# Mutating a minibinder against a RelE/ParE family toxin

The binder covers a mostly helical surface of a type II toxin-antitoxin system RelE/ParE family toxin from Hyphomicrobiales. Aromatic side chains and leucines form a nonpolar patch there, accompanied by acidic residues, arginines and a short stretch of strand.

Target sequence: MGKLHYSRQAREDLFDIWLYVALHHSDALADAIYDRIAERCARLAAHPKLGALRSDIGPEARALVVERWLVLYRVTDYGAQVVRVIDGARDISMIGWNPE

The starting design is a 63-residue minibinder that meets this surface with its second and third helices.

Starting sequence: MNLEEFMKKFVEEGGTKEARARLLLEMLDDPDVKSKEEKLELTKGANRFFLIVYKRKEAEANQ

Backbone model:
Amino acid sequence: MGKLHYSRQAREDLFDIWLYVALHHSDALADAIYDRIAERCARLAAHPKLGALRSDIGPEARALVVERWLVLYRVTDYGAQVVRVIDGARDISMIGWNPE
Amino acid sequence: MNLEEFMKKFVEEGGTKEARARLLLEMLDDPDVKSKEEKLELTKGANRFFLIVYKRKEAEANQ
């Protein structure tokens, strides 16, 4: 079974999502959204090519859609690395791609 | 490090996003933390503590 790694930026992205939801709705809803994204991302460990290639974002970049969020990741020797987690309505061209 | 140590250091370092990110990673890299479930619960604890400190600082700034 492969492994799933979150980059530093992806962890910060996830926290920014959590905090926004906690401040505007509730910490319980924020936890639920965190869980849902984590569950979908966990599939990438065993199925790293599940998301579509997105070379427009960066070399080897792939995207997995989770509701309104876009999980940007790459396939690694150990499985997968989540690089960014962004609001799917954002201008993708402004997203930094810096895998660790 | 455990969650109690996290909370103490987090406050000492100013309760910033940067402090949370670094200290949480250190806590999750502890070899005694083995399961995804344990890591997720620690993450949720750190997030909620950040929120507590954040709201306290916001209230103080508005006085």
């Amino acid at each position: 079974m492969g492994k799933l790694h979150y980059s530093r930026q992806a962890r910060e992205d996830l926290f920014d999502i959590w905090l926004y939801v906690a401040l505007h709705h509730s910490d319980a809803l924020a936890d639920a959204i965190y869980d849902r994204i984590a569950e979908r991302c966990a599939r990438l460990a065993a199925h790293p090519k599940l998301g579509a290639l997105r070379s427009d974002i960066g070399p080897e970049a792939r995207a997995l859609v989770v509701e309104r969020w876009l999980v940007l990741y790459r396939v690694t020797d150990y499985g997968a690395q989540v690089v960014r987690v962004i609001d799917g309505a954002r201008d993708i061209s402004m997203i930094g791609w810096n895998p660790e | 490090m455990n969650l109690e140590e996290f909370m103490k250091k987090f406050v000492e370092e100013g309760g910033t996003k940067e402090a949370r990110a670094r200290l949480l990673l250190e806590m999750l890299d502890d070899p005694d933390v083995k399961s995804k479930e344990e890591k997720l619960e620690l993450t949720k604890g750190a997030n909620r503590f950040f929120l507590i400190v954040y709201k306290r600082k916001e209230a103080e700034a508005n006085q």

All structures and effects described here are predictions, and none rests on a binding measurement. Mutations always refer to the binder, and each variant is built on and compared with the reference, the best design so far.

## 1. K17R/A21E/R48P

Predicted binding is much weaker with K17R/A21E/R48P. In the starting design, K17 on helix 2 lies against target F15 and pairs with target D16, while A21 grazes target E12. R48 on helix 3 rests on target W18 and forms salt bridges with target D27 and D31.

The variant cannot be placed reliably. Proline removes the positive charge and may distort helix 3, and glutamate may repel target E12, but these effects cannot be separated.

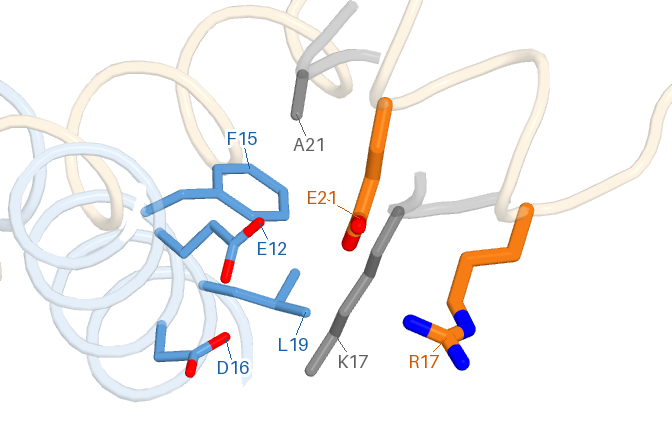
K17R and A21E laid onto the reference pose, with old side chains gray, new ones orange, and target E12, F15, D16 and L19 blue. Dashes in these pictures mark polar contacts in a single prediction; only those that persist from model to model count as bonds in the text.

## 2. A21N

A21N is computed to be unfavorable. Asparagine presses against target E12, which alanine only brushes. Helix 2 gains contacts elsewhere, including a salt bridge from R20 to target D16, but binder K17, N47 and F50 all lose target F15. The larger side chain may disturb the fit around that ring.

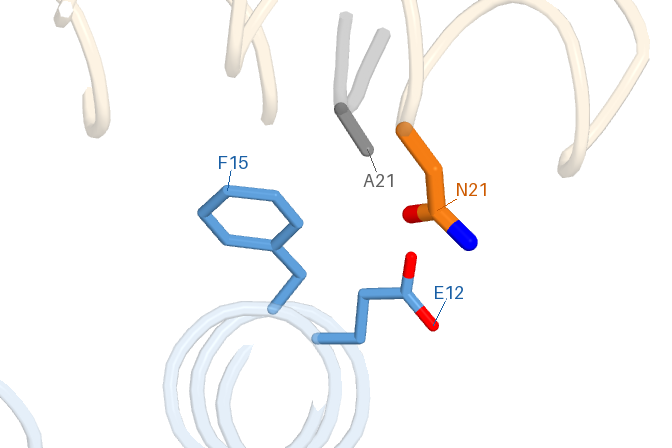
A21N beside target E12 and F15.

## 3. F50I

F50I, on helix 3, is predicted to weaken binding greatly. The original phenylalanine lies against target F15 and L19, and with isoleucine no dependable binding mode emerges. A shorter, branched side chain probably cannot reproduce the flat contact surface of the ring.

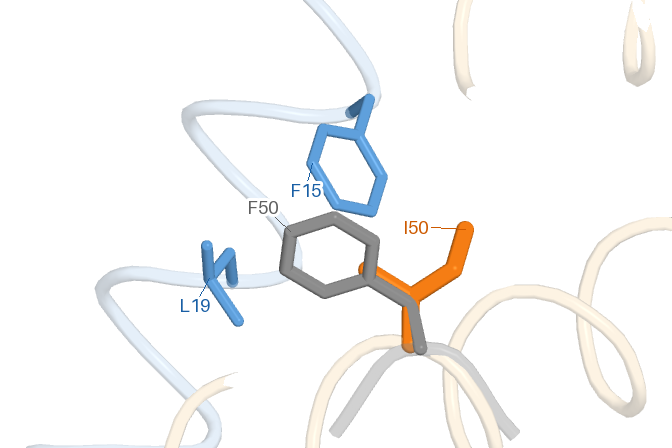
F50I with target F15 and L19.

## 4. L25D/N47F/L51W

L25D/N47F/L51W is inferior by the score. On helix 2, position 25 trades packing against target R11 for a salt bridge to it. On helix 3, F47 keeps the asparagine's contacts with target F15 and W18 and adds target L14 and Y34. W51 keeps the leucine's contacts with target W18 and L23 and extends to target L19, A22 and D27.

However, binder K17 loses target F15 and D16, and binder F50 loses target L19. The larger rings may gain their contacts at the expense of more useful ones.

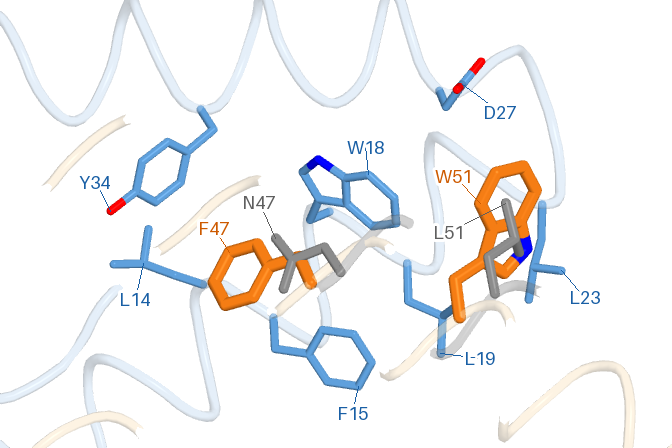
L51W and N47F among target L14, F15, W18, L19, L23, D27 and Y34.

## 5. F50K

F50K is predicted to be very harmful. The ring that covers target F15 and L19 gives way to a flexible, charged chain, and the binder's placement becomes uncertain. Burying lysine against these nonpolar residues would likely cost it water without supplying a partner for its charge.

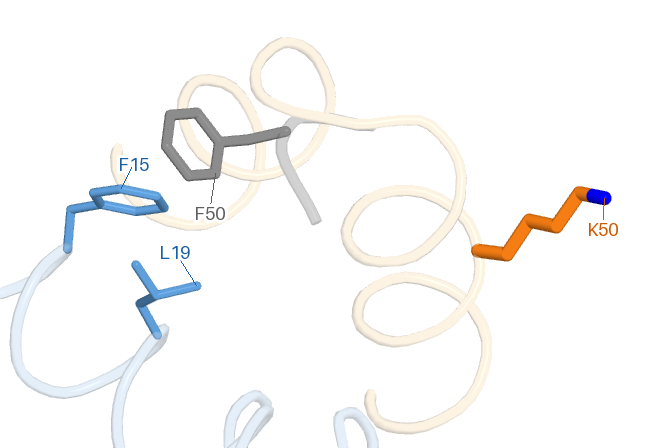
F50K laid onto the reference pose, with target F15 and L19.

## 6. F50W

With F50W, predicted binding is far weaker. Tryptophan touches target F15 and L19 just as phenylalanine does, so the contacts do not explain the loss. Together with the isoleucine and lysine results, this suggests that the site depends on phenylalanine's particular size and shape.

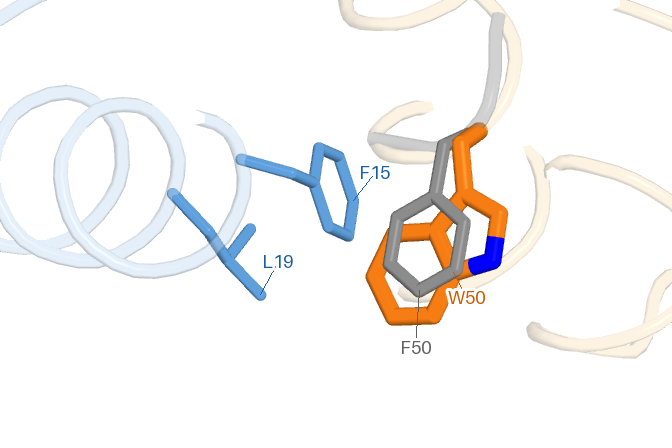
F50W next to target F15 and L19.

## 7. N47L

N47L is computed to be strongly unfavorable. Asparagine sits against target F15 and W18, whereas the leucine variant has no trustworthy pose. Leucine might seem a natural partner for aromatic rings, but the smaller, planar, polar amide may fit this spot better.

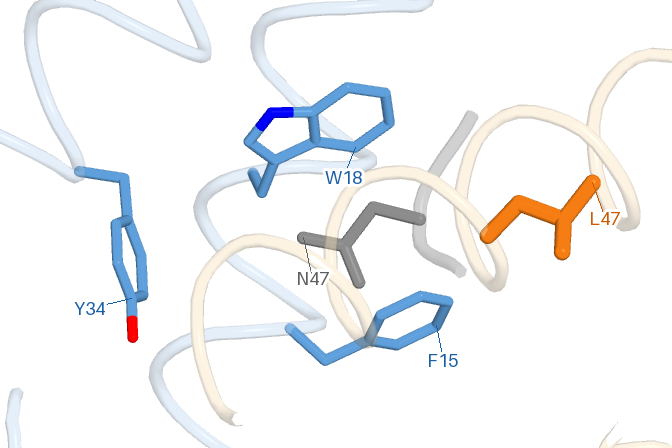
N47L with target F15, W18 and Y34.

## 8. L25Q/N47V/F50L

By the score, L25Q/N47V/F50L is far inferior. It replaces the leucine beside target R11 and both N47 and F50, which between them meet target F15, W18 and L19. The modelled complex is too uncertain to show new contacts. Earlier single mutations make positions 47 and 50 plausible causes, though neither is isolated here.

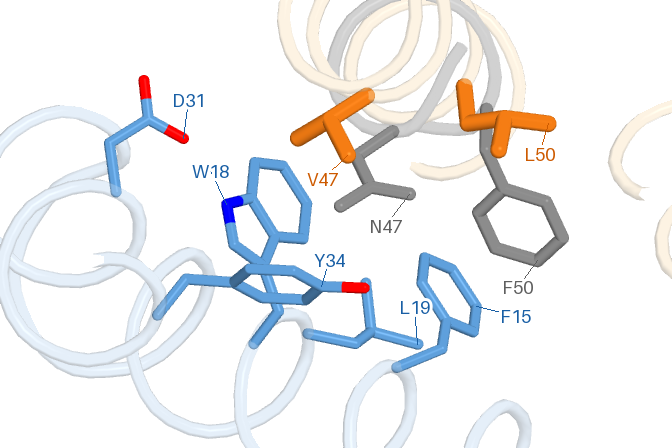
N47V and F50L laid onto the reference pose, with target F15, W18, L19, D31 and Y34.

## 9. R20F/N47L/V53Y

R20F/N47L/V53Y is predicted to weaken binding sharply. In the reference, R20 on helix 2 leans on target F15, N47 meets target F15 and W18, and V53 on helix 3 has no lasting target contact. The variant does not dock convincingly. N47L alone causes a large loss, so this result says little about its companions.

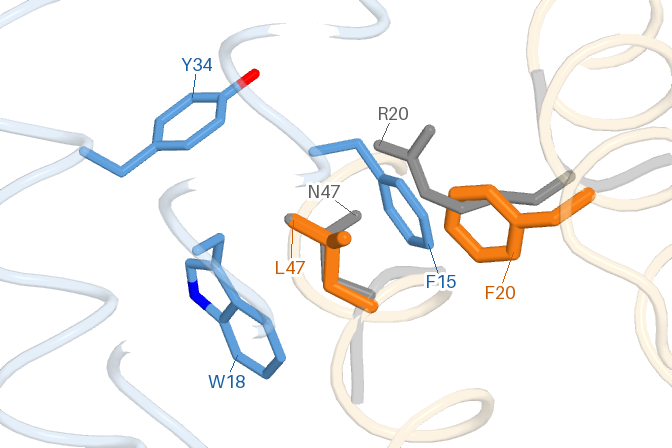
N47L and R20F near target F15, W18 and Y34.

## 10. R20E

Predicted binding is much weaker for R20E. Arginine lies along target F15, while glutamate leaves the binder's position unresolved. The shorter side chain offers the ring less surface, and its negative charge may be repelled by target E12 and D16.

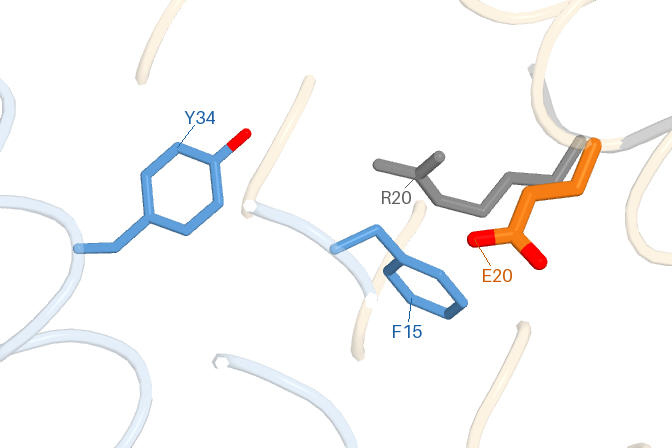
R20E laid onto the reference pose, with target F15 and Y34.

## 11. L40N

L40N is predicted to strengthen binding and becomes the reference. This helix 3 position exchanges a nonpolar contact with target Y34 for a hydrogen bond to target D35. An amide can donate a hydrogen bond to a carboxylate and tolerate exposure to water, which may suit this polar part of the site.

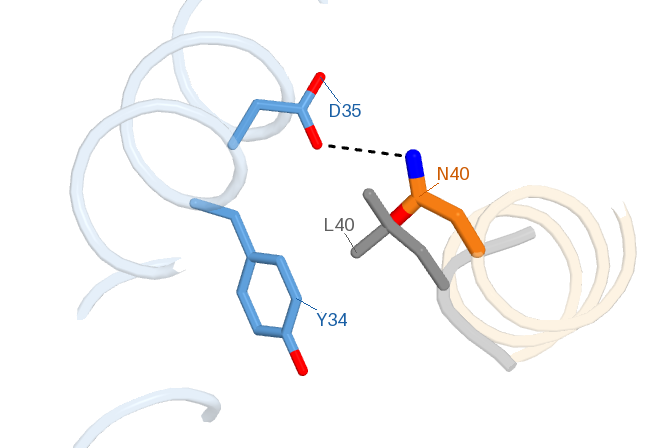
L40N beside target Y34 and D35.

## 12. A21V/N47L/R48H

Against the new reference, A21V/N47L/R48H is computed to be unfavorable. Where A21 has no persistent contact, valine reaches target R8, R11, E12 and F15. L47 retains target F15 and W18. H48 stays against target W18 but makes hydrogen bonds to target D27 and D31 in place of salt bridges.

Although R20 gains salt bridges to target E12 and D16, K17 loses target F15 and F50 loses target L19. Those losses also occur in variant 4 and may signal a poorer fit over the nonpolar patch.

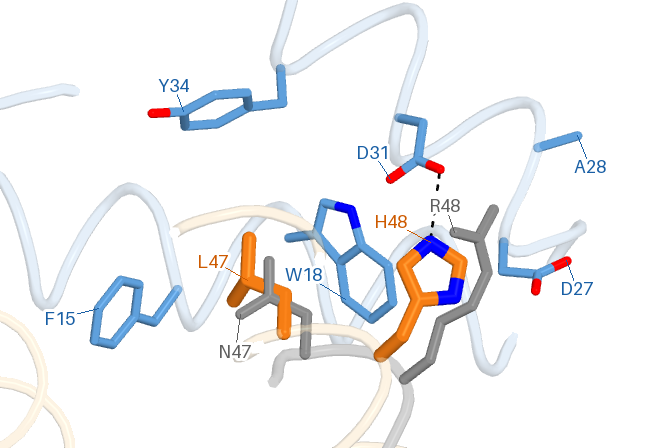
R48H and N47L with target F15, W18, D27, A28, D31 and Y34.

## 13. N40D

N40D is predicted to be harmless but brings no clear gain, so N40 stays. The hydrogen bond to target D35 is replaced by a close approach of like charges. The contacts do not explain why this carries no evident penalty, though water may screen the repulsion. The benefit of L40N may therefore owe more to a small polar side chain than to that particular bond.

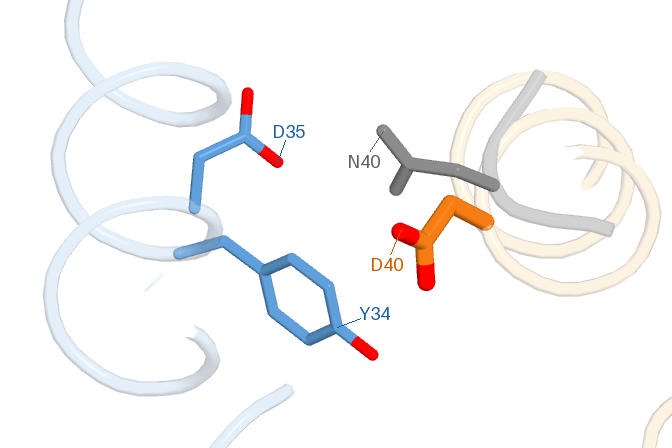
N40D with target Y34 and D35.

## 14. P31D/K36E/N47L

The combination P31D/K36E/N47L is predicted to be harmful. Loop position 31 has no stable target contact before or after. On helix 3, E36 forms a salt bridge with target R11 where lysine has no steady partner, and L47 adds target L19 to its contacts with target F15 and W18.

The binder shifts: L24 and L25 take over target F15 from K17 and R20, and K17 loses its salt bridge to target D16. The new contacts apparently do not compensate for the rearrangement.

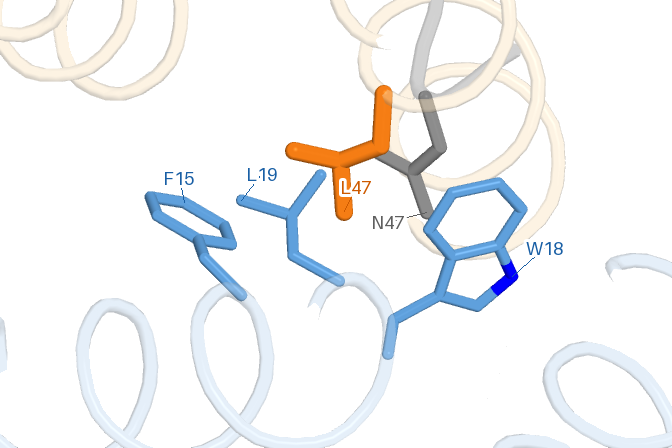
N47L beside target F15, W18 and L19.

## 15. K36Q

K36Q is superior by the score and joins L40N in the reference. Unlike lysine, glutamine makes light contact with target strand residues L4 and Y6. Further along helix 3, N40 and K44 gain packing against target Y34, although E41 approaches the like charge of target D35. Better seating of the helix may matter more than the glutamine's own faint contacts.

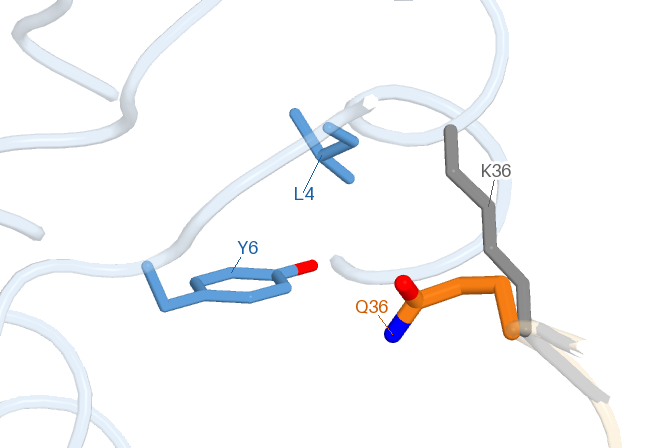
K36Q near target L4 and Y6, with the previous binder laid onto the new pose.

## 16. N47L

On the K36Q/L40N reference, N47L is computed to be highly unfavorable. Leucine keeps target F15 and W18 and adds target L19. Binder L24 gains contact with target F15, but binder K17, R20 and F50 all lose it. This suggests that asparagine's value lies partly in letting its neighbors settle around that ring.

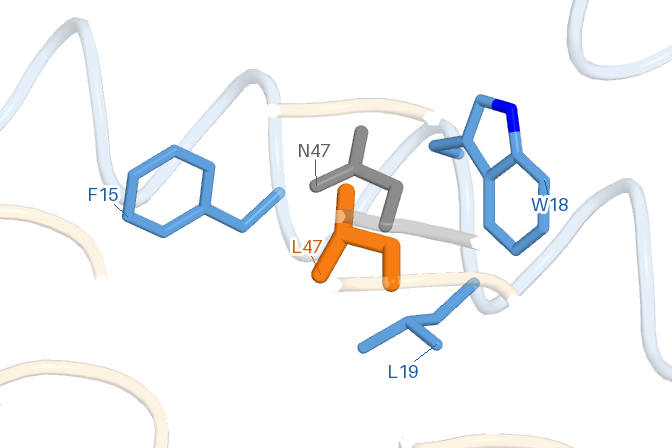
N47L with target F15, W18 and L19.

## 17. M7K/R20F/L25D

Predicted binding is stronger with M7K/R20F/L25D, and all three mutations are carried forward. Position 7 on helix 1 has no regular target contact in either form. F20 preserves arginine's contact with target F15 but gives up a salt bridge to target E12. Where L25 only skims target R11, D25 forms salt bridges with target R8 and R11.

Nearby, binder L28 packs against target R11, D29 pairs with the same arginine, and A21 meets target E12, while N47 loses target F15. Charge matching along helix 2 is a plausible source of the gain, but no mutation here is tested alone. Both L25D and R20F also appear in earlier, unfavorable combinations.

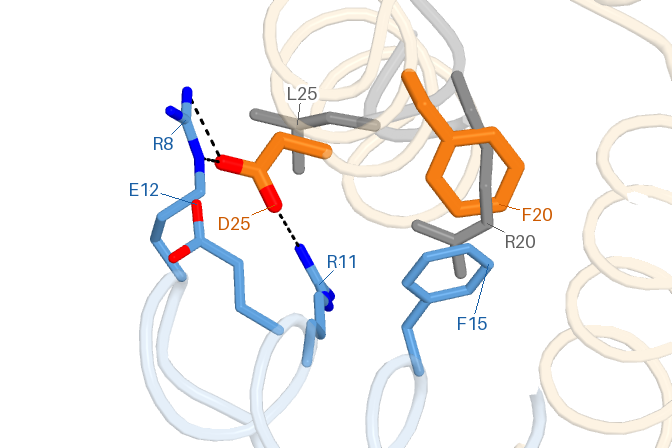
L25D and R20F with target R8, R11, E12 and F15.

## 18. R48L

R48L leaves predicted binding about the same, and the reference keeps arginine. Leucine still touches target D27 but loses the contact with target W18 and the salt bridges to target D27 and D31. The contacts do not account for this tolerance. Possibly the salt bridges return little more than it costs to strip water from their charges.

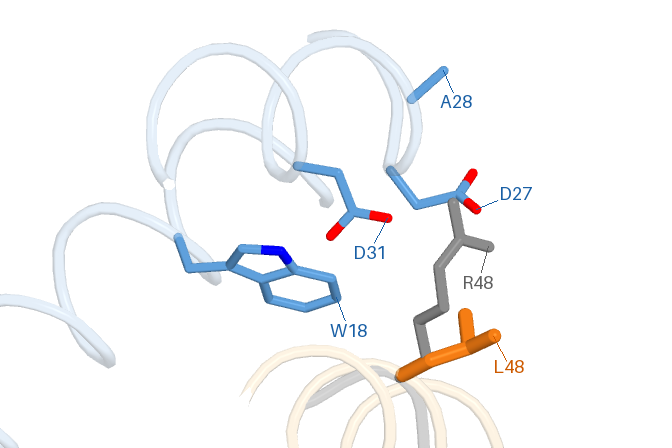
R48L among target W18, D27, A28 and D31.

## The final design

The best design is variant 17, which carries M7K/R20F/L25D/K36Q/L40N. It is far superior to the start by the score, and its interface is modelled with confidence.

Final sequence: MNLEEFKKKFVEEGGTKEAFARLLDEMLDDPDVKSQEEKNELTKGANRFFLIVYKRKEAEANQ

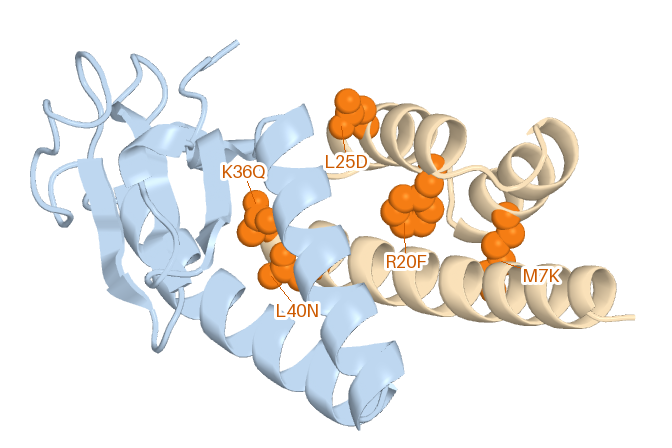
The whole final complex, with the target pale blue, the binder pale orange and the side chains that differ from the start as orange spheres.

## What the target wants from a binder

The predictions favor a close fit over target F15, W18, L19 and L23. Binder K17, F20 and F50 surround target F15, N47 and L51 meet target W18, and L51 and Y54 cover target L23. The clearest preferences are phenylalanine at 50 and asparagine at 47, since every variant replacing either has weaker predicted binding. Position 20 accommodates arginine or, in the final combination, phenylalanine.

Around this patch, the favored designs use polar and charged side chains. Binder D25 and D29 face the target's R8 and R11 region, while K17 and K44 pair with target D16 and D35, respectively. On helix 3, the predictions prefer glutamine to lysine at 36 and a small polar residue to leucine at 40. Position 48 accepts leucine about as well as arginine.

The predictions argue against glutamate at 20, asparagine at 21, leucine at 47, and isoleucine, lysine or tryptophan at 50. Proline within helix 3 is also suspect, although it is tested only in combination. Extra contacts from a larger or more hydrophobic side chain are a poor guide, because they repeatedly accompany weaker predicted binding when K17 and F50 lose part of their hold on the nonpolar patch.